A tryptophan on one of the target's strands was the landmark of this site, with phenylalanines and a tyrosine adding more aromatic surface. The target was an immunoglobulin V-set domain-containing protein from Toxicofera, possibly just one domain of it, and the binder was a nanobody. All structures and binding effects here came from calculation, not experiment.

Target sequence: MGLTADVSLAVATCLLSAEALRIVANPPNPRVGQSVSFSLQDFDYPYICFWSRGNKFNKGSMIFQVEAGRLVRTGGGFTGREHLGKDCAITINNLQASDSIDYNVIILDGKPFLNQRWRDTLIRLHVASEYQKDGSS

Starting nanobody: QVQLVESGGGLVQAGGSLRLSCVVSGSISSSYFVGWYRQAPGKQRELVAAILSTGITNYVDSVKGRFTISKDNAKKTVYLQMNSLKPEDTADYFCNLAQWSDGFTIVWGQGTQVTVSS

Structure prediction before any mutation:
């Protein structure tokens, strides 16, 4: 693997890439009825972004289309429980077991007049039940 | 199955003008982004100008006032008018289409060389 692999491949194989787009969930292990926020890390400026349910983007899976921080439209993946935050962050309220899926984000990263490039990543969310076992008795 | 063909590059003296064309063959969705990127030898590919299906345009600061991006929907063509060219504009110029009406796709053209001599 030549010089170009040293940056992208070696970082991917040896270390966590500080340049790879990442999604961070807060809290990392939410339960049914709680909320979760997905924040982007290791980006410059998410000028355009799309959130979708599942690991592929289409009209039926899209949650949000965002341009310059403004919501442009919602898609078939929008349930009314999702809210747009700063820097293309997304919050999902009142989590349900059916929210335990992949979420995909696609961004045009970079300020409008500088080095913009398309990047994408995903996160698998696991929504725990309200109880691990029925210990309330 | 969408393809892009760039044309209009060439050799020009500093201060001159060129018009690049990006012809789209195949289907274009109602929601899209077209960007002109350039790559000088030993440099990373960088965005120069972009136009969205809504008509919104953006330019890198170094070309503002000199370059103009435009589209002709009937011809399925996006243009980059490059005026007041400088040697620093020398690069391979690439057209990029991203579209998302029904699935997300990204397509690149093969590029067209622009050389600006002093």
């Amino acid at each position: 693997m030549g010089l170009t692999a040293d940056v992208s491949l070696a970082v991917a194989t040896c270390l966590l890439s500080a340049e790879a787009l990442r999604i961070v969930a807060n809290p990392p292990n939410p339960r049914v009825g709680q909320s979760v926020s997905f924040s982007l890390q290791d980006f410059d400026y998410p000028y355009i972004c799309f959130w979708s349910r599942g690991n592929k983007f289409n009209k039926g899976s899209m949650i949000f289309q965002v341009e310059a921080g403004r919501l442009v439209r919602t898609g078939g993946g929008f349930t009314g429980r999702e809210h747009l935050g700063k820097d293309c962050a997304i919050t999902i309220n009142n989590l349900q077991a059916s929210d335990s899926i992949d979420y995909n984000v696609i961004i045009l990263d970079g300020k409008p007049f500088l080095n913009q490039r398309w990047r994408d990543t995903l996160i698998r969310l696991h929504v725990a039940s309200e109880y691990q076992k029925d210990g309330s008795s | 199955q969408v393809q892009l063909v760039e044309s209009g590059g060439g050799l020009v003296q500093a201060g001159g003008s060129l018009r690049l064309s990006c012809v789209v063959s195949g289907s274009i969705s109602s929601s899209y982004f077209v960007g002109w990127y350039r790559q000088a030898p030993g440099k990373q590919r960088e965005l120069v100008a972009a136009i969205l299906s809504t008509g919104i345009t953006n330019y890198v600061d170094s070309v503002k006032g000199r370059f103009t991006i435009s589209k002709d929907n009937a011809k399925k063509t996006v243009y980059l008018q490059m005026n007041s060219l400088k040697p620093e504009d020398t690069a391979d110029y690439f057209c990029n289409l991203a579209q998302w009406s029904d699935g997300f796709t990204i397509v690149w053209g093969q590029g067209t060389q622009v050389t600006v001599s002093s």

Residues are numbered sequentially along each chain, not by an antibody scheme. In the starting model, the target's Trp118 was flanked by binder residues Phe33, Ala98, Phe104 and Ile106. Each round altered the parent sequence, meaning the best design up to that point.

## Round 1: position 100

The binder's Trp100, in CDR3, was changed to Glu. It had rested against the target's Phe50, Phe57 and Gln65, hydrogen bonding to the glutamine. Against the target, the change made for a better predicted binder, which became the parent sequence.

The pose shifted, and Glu100 lay against the target's Asn58 and Lys59, where a negative charge plausibly suited the lysine. The binder's Tyr32 took over the phenylalanines and its Ser53 bonded to Gln65, so neighbours apparently covered for the lost tryptophan.

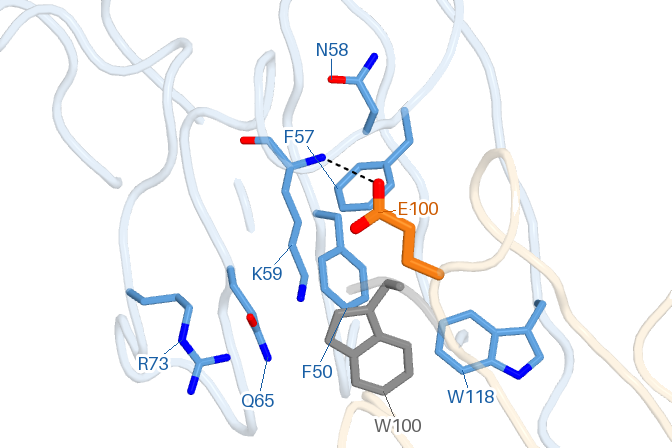
Trp100 to Glu near target Phe50, Phe57, Asn58, Lys59 and Gln65, with the old side chain gray, the new one orange and target residues blue. These views use one predicted model apiece and draw its polar contacts as dashes; a bond that most other predictions lack is treated as absent in the text.

## Round 2: positions 52 and 53

In CDR2, Leu52 went to Phe and Ser53 to Gly. The leucine had sat against the target's Tyr47 and Glu67, while the serine hydrogen bonded to Gln65 and Glu67. With these changes in place, predicted binding was far weaker than for the parent sequence.

No reliable pose emerged. The ring may have crowded Tyr47, but neither change was tested alone.

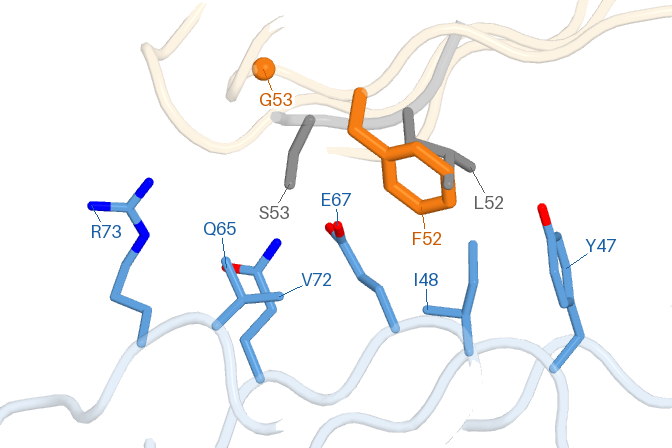
Leu52 to Phe and Ser53 to Gly, with target Tyr47, Gln65 and Glu67.

## Round 3: positions 52, 103 and 106

The changes were Leu52 to Ile, Gly103 to Asp and Ile106 to Tyr. Leu52 had met the target's Tyr47 and Glu67, Gly103 had grazed Phe57, and the binder's Ile106 had leaned on Trp118. Modelled engagement of the target waned sharply.

The variant could not be placed with confidence. Altered branching, a new charge or extra bulk beside Trp118 could each have been responsible.

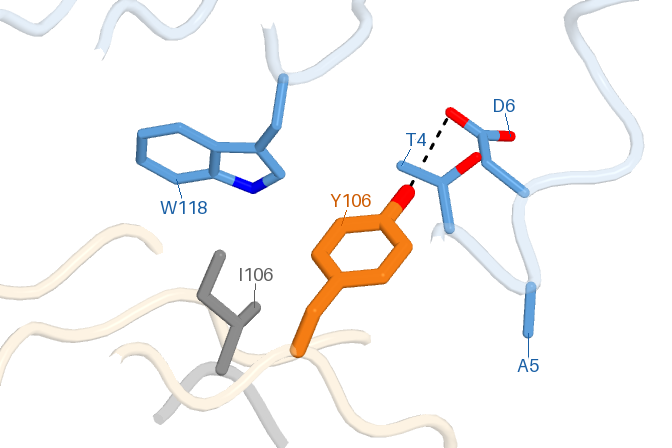
Ile106 to Tyr, with target Trp118, Thr4, Ala5 and Asp6.

## Round 4: positions 52, 58 and 59

The binder's Leu52 went to Pro, Asn58 to Ala and Tyr59 to His. Leu52 and Asn58 had both contacted the target's Tyr47, the latter by a hydrogen bond, and Tyr59 had brushed Phe113. Predicted affinity was greatly diminished versus the parent sequence.

The model gave no trustworthy complex. Proline restricts the backbone and alanine has no polar side chain, so the hold on Tyr47 may have suffered twice.

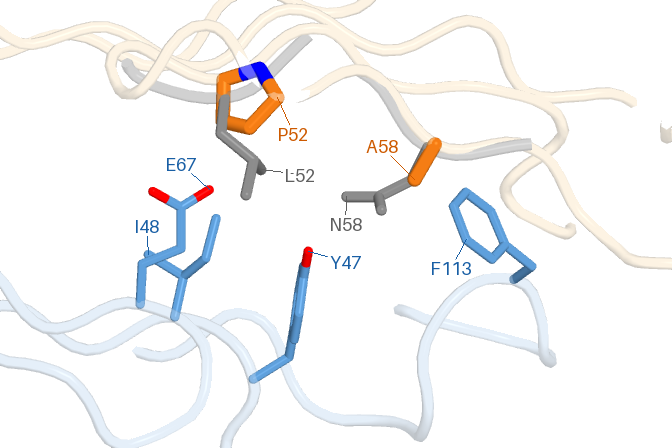
Leu52 to Pro and Asn58 to Ala, with target Tyr47, Glu67 and Phe113.

## Round 5: positions 52 and 53

Leu52 to Arg and Ser53 to Trp replaced the residues facing the target's Tyr47, Gln65 and Glu67. The pair made for a much worse binder in the prediction.

The pose was left uncertain. Although arginine can pair with glutamate, these large side chains probably did not fit where CDR2 approached the target closely.

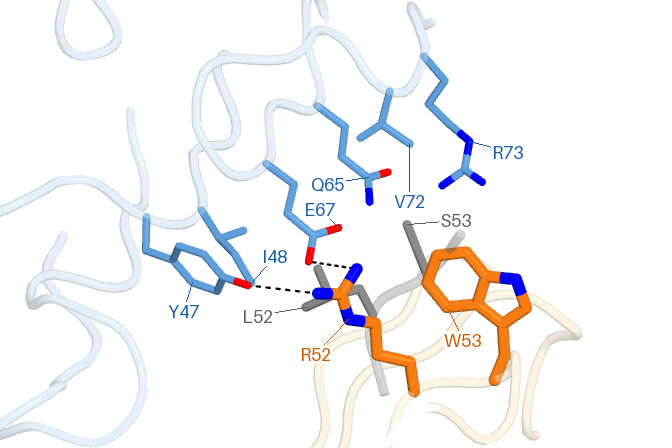
Leu52 to Arg and Ser53 to Trp, with target Tyr47, Gln65, Glu67 and Val72.

## Round 6: position 56

Ile56, a CDR2 residue in marginal contact with the target's Arg70, was changed to Thr. Computed binding was about the same as for the parent sequence, which was kept.

Thr56 made no lasting contact, suggesting that the isoleucine had contributed little.

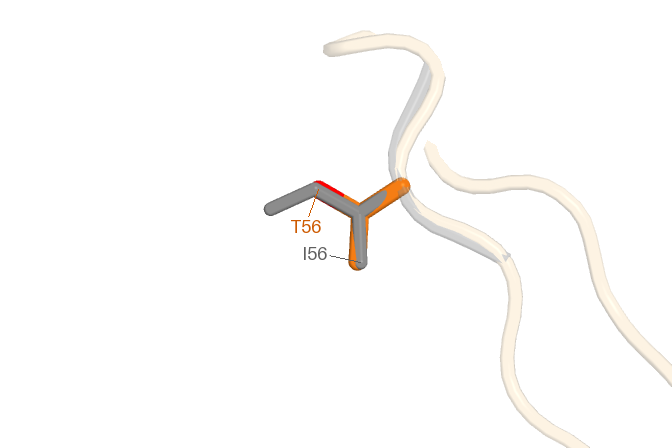
Ile56 to Thr, with the old binder laid onto the new pose and no target residue close enough to draw.

## Round 7: positions 32, 56 and 103

Tyr32 to Ile came with Ile56 to Thr and Gly103 to Tyr. Tyr32, in CDR1, had covered the target's Phe50, Phe57 and Gln65, while the other two had skimmed Arg70 and Phe57, respectively. Predicted engagement waned.

In a shifted pose, Ile32 reached only Phe50, Thr56 lost touch and Tyr103 merely grazed Phe57. New contacts did not compensate: the binder's Gln44 bonded to Asn115, and Glu100 met Phe57 and formed a salt bridge with Arg73. Since Thr56 alone had been neutral, suspicion fell on the other changes, particularly the loss of the Tyr32 ring.

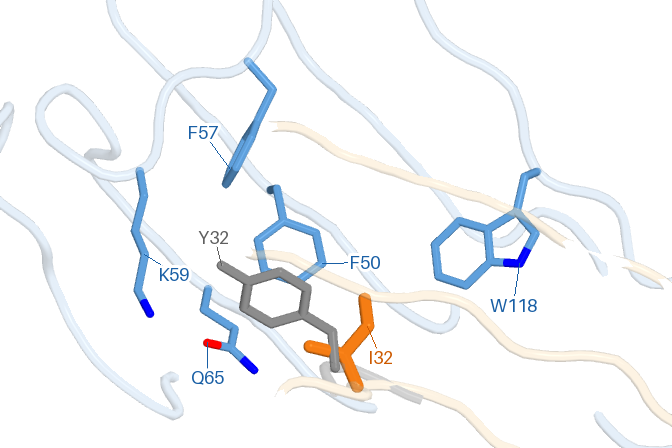
Tyr32 to Ile, with target Phe50, Phe57 and Gln65.

## Round 8: positions 32, 53 and 98

Tyr32 went to Leu, Ser53 to Thr and Ala98 to Gln. The tyrosine had lain on the target's phenylalanines, the serine had bonded to Gln65 and Glu67, and the alanine, in CDR3, had abutted Trp118. Expected affinity fell far below that of the parent sequence.

No dependable pose was found. Removing the ring or enlarging either small residue might have spoiled the fit.

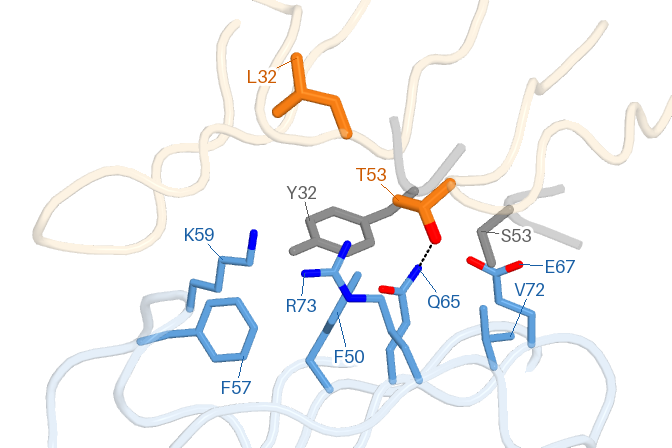
Ser53 to Thr and Tyr32 to Leu, with target Phe50, Phe57, Gln65 and Glu67.

## Round 9: positions 33, 98 and 100

The changes were Phe33 to Glu, Ala98 to Glu and Glu100 to Thr. Phe33, in CDR1, had nestled against the target's Ile48, Leu108 and Trp118, Ala98 against Trp118, and Glu100 against Asn58 and Lys59. Together the changes made for a far worse predicted binder.

Its placement was unresolved. Burying carboxylates against a hydrophobic patch is costly, a likely though unisolated cause.

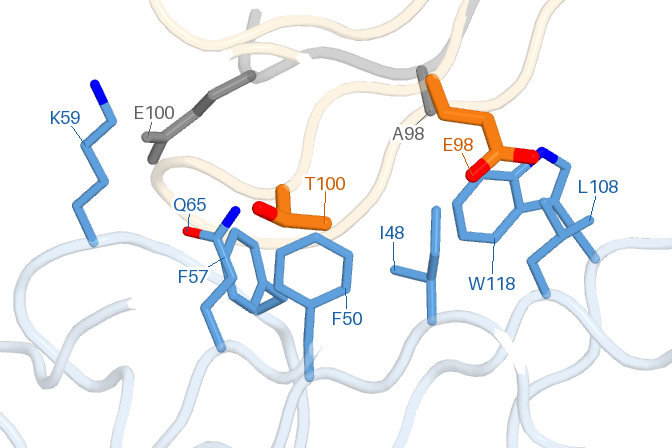
Glu100 to Thr and Ala98 to Glu, laid onto the earlier pose, with target Lys59, Leu108 and Trp118.

## Round 10: positions 33, 58 and 100

The binder's Phe33 and Asn58 both went to Met, and Glu100 to Arg. These had contacted the target's Trp118 patch, Tyr47 and the Lys59 loop, respectively. With the changes in place, modelled binding was much weaker than for the parent sequence.

The pose moved. Met33 met Tyr47, Leu108 and Gln116 but not Trp118, and Met58 touched Tyr47 without a hydrogen bond. Arg100 lay on Phe50 and Phe57, which the binder's Tyr32 no longer reached, and Ser53 lost Gln65. This seemed to undo the arrangement from round 1.

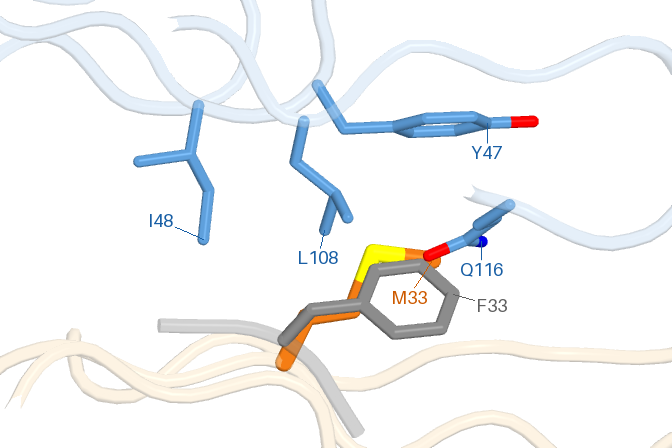
Phe33 to Met, with the old binder laid onto the new pose beside target Tyr47, Ile48, Leu108 and Gln116.

## Round 11: position 32

Tyr32, which had spanned the target's Phe50, Phe57 and Gln65, was changed to Trp. Computed engagement of the target waned steeply.

No credible pose remained. This single change showed that being aromatic was not enough, and the position probably needed something of tyrosine's size and shape.

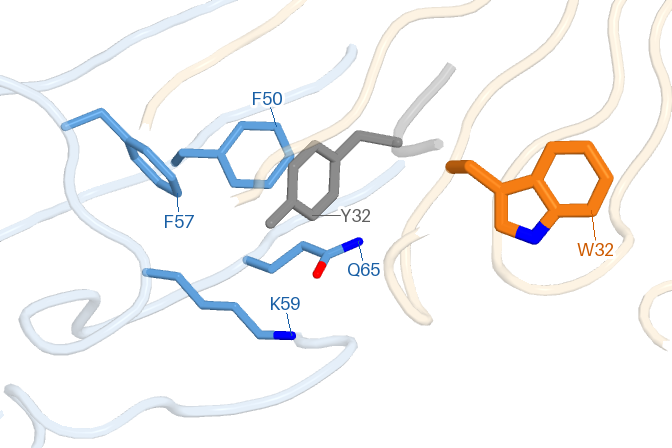
Tyr32 to Trp, with target Phe50, Phe57, Lys59 and Gln65.

## Round 12: positions 33, 52 and 56

Phe33 went to Trp, Leu52 to Ile and Ile56 to Tyr. Phe33 had occupied the target's Trp118 patch, Leu52 had adjoined Tyr47 and Glu67, and Ile56 had brushed Arg70. Predicted affinity was severely diminished versus the parent sequence.

The complex could not be modelled reliably. The changes at 33 and 52 looked conservative, but closely fitted positions may not tolerate even a new shape.

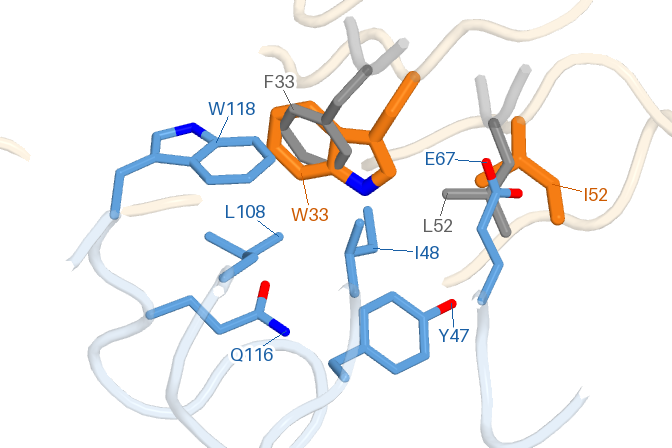
Phe33 to Trp and Leu52 to Ile, with target Tyr47, Ile48, Leu108 and Trp118.

## Round 13: positions 53, 54 and 99

The changes were Ser53 to Gly, Thr54 to Ser and Gln99 to Tyr. Ser53 had bonded to the target's Gln65 and Glu67, Thr54 had rested on Val72, and Gln99 had no steady partner. The set made for a far better predicted binder and became the parent sequence.

In the shifted pose, Gly53 kept a backbone bond to Glu67. Ser54 bonded to Glu67 through both backbone and side chain while still touching Val72. Tyr99 had no steady contact, but the binder's Asp102 gained a salt bridge to Lys56. Smaller residues may have let CDR2 settle around the glutamate, though no change was isolated. Gly53 had also appeared in round 2, which now pointed to Phe52 as the likelier problem there.

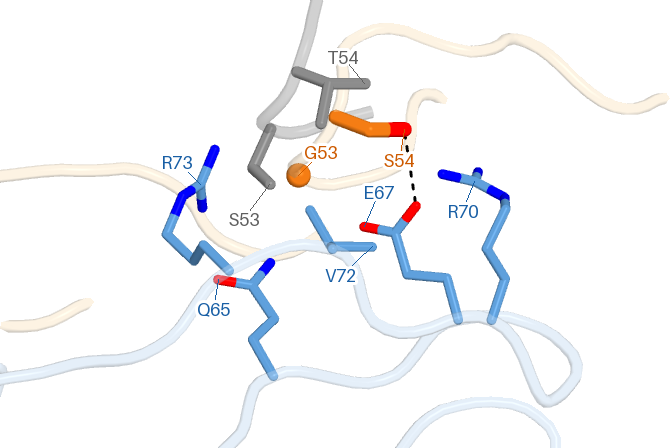
Ser53 to Gly and Thr54 to Ser, with target Gln65, Glu67 and Val72.

## Round 14: positions 34 and 105

Val34 went to Lys in CDR1 and Thr105 to Gly in CDR3. Neither had steadily touched the target. With both in place, predicted binding was stronger than for the parent sequence, and they were carried forward.

The new residues made no steady target contact either, so the contacts did not explain the gain.

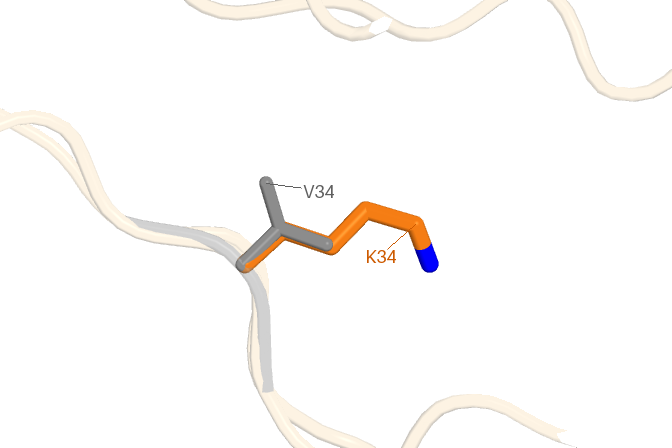
Val34 to Lys, with no target residue close enough to draw.

## Round 15: position 54

Ser54, which had bonded to the target's Glu67 and touched Val72, was changed to Met. Modelled engagement of the target dropped sharply.

Met54 only skimmed Val72 and Arg73, and its position no longer bonded to Glu67. The small hydroxyl side chain evidently suited this spot far better than a long, nonpolar one.

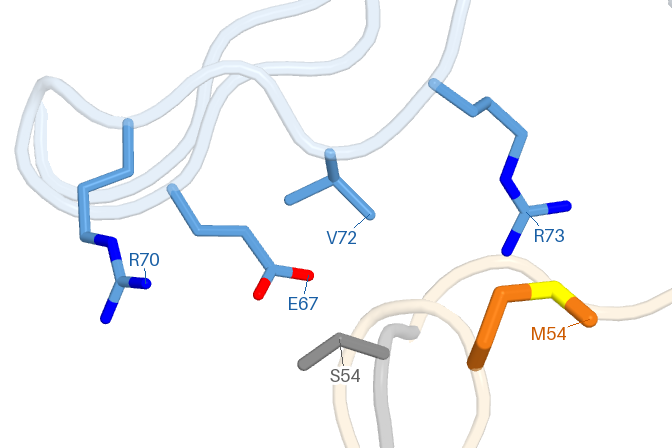
Ser54 to Met, with target Glu67, Arg70, Val72 and Arg73.

## Round 16: positions 52 and 100

Leu52 to Tyr was paired with Glu100 to Leu. Leu52 had lain against the target's Tyr47 and Glu67, while Glu100 had touched Asn58 and Lys59 and bonded to the lysine's backbone. Computed affinity was much diminished versus the parent sequence.

Tyr52 kept the leucine's contacts and added a bond to Gln116, whereas Leu100 retained only its touch on Lys59. The pose shifted, breaking the hydrogen bonds from framework Tyr37 to the target's Gln116 and from Arg45 to Asn115, along with Gln44's contact with Asn115. The local gain apparently could not offset these losses.

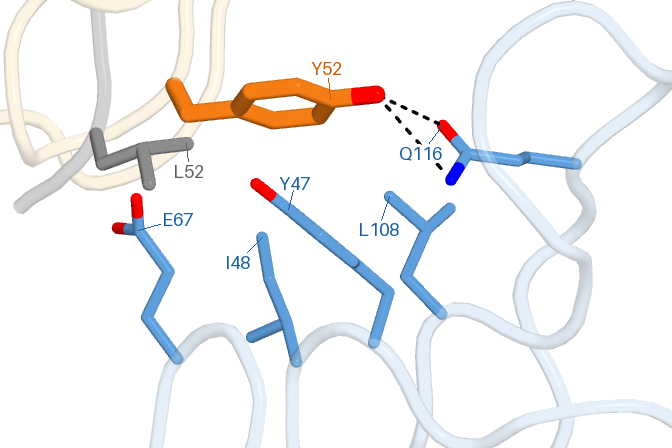
Leu52 to Tyr, with target Tyr47, Glu67 and Gln116.

## Round 17: positions 96 and 106

The binder's Asn96 went to Leu and its Ile106 to Met. Asn96 had hydrogen bonded to the target's Trp118, and Ile106 had leaned against it. The pair made for a far worse predicted binder.

Both new residues touched Trp118, but the hydrogen bond was gone, as were the same framework contacts with Asn115 and Gln116. The tryptophan may have needed a polar partner as well as hydrophobic cover.

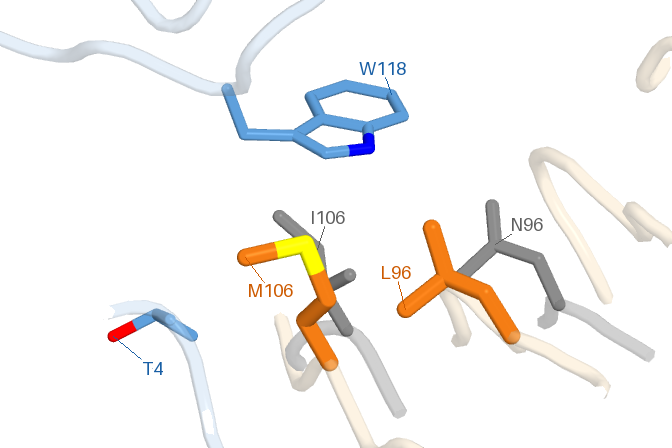
Ile106 to Met and Asn96 to Leu, with target Trp118 and Thr4.

## What the predictions favored

The best design came from round 14 and carried Val34 to Lys, Ser53 to Gly, Thr54 to Ser, Gln99 to Tyr, Trp100 to Glu and Thr105 to Gly. It was predicted to bind far better than the start, with a confidently modelled interface.

Final nanobody: QVQLVESGGGLVQAGGSLRLSCVVSGSISSSYFKGWYRQAPGKQRELVAAILGSGITNYVDSVKGRFTISKDNAKKTVYLQMNSLKPEDTADYFCNLAYESDGFGIVWGQGTQVTVSS

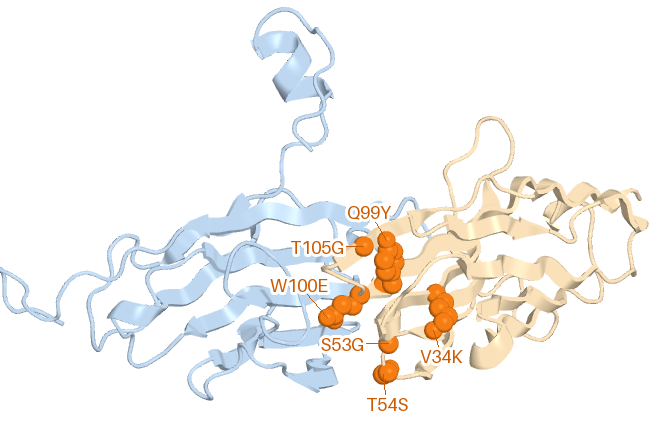
The whole final complex, with the target pale blue, the binder pale orange and side chains that differ from the start as orange spheres.

The predictions favored fitted hydrophobic cover for the target's Trp118 from binder Phe33, Ala98, Phe104 and Ile106, plus a hydrogen bond from Asn96. The target's Phe50 and Phe57 were served by the rings of Tyr32 and Phe104, and its Tyr47 by the binder's Leu52 and Asn58. Every variant replacing Leu52 fared far worse, although each carried other changes.

Around this core, the models preferred small residues at 53 and 54 to hydrogen bond with the target's Glu67, and acidic ones at 100 and 102 beside Lys59 and Lys56. Framework Tyr37, Gln44, Arg45, Leu47 and Val60 held the target's loop from Phe113 to Gln116. The clearest things to avoid were tryptophan at 32 and methionine at 54. Combined changes also argued against bulk at 52 and 53, charges against the Trp118 patch, and trading hydrogen bonds for extra hydrophobic surface.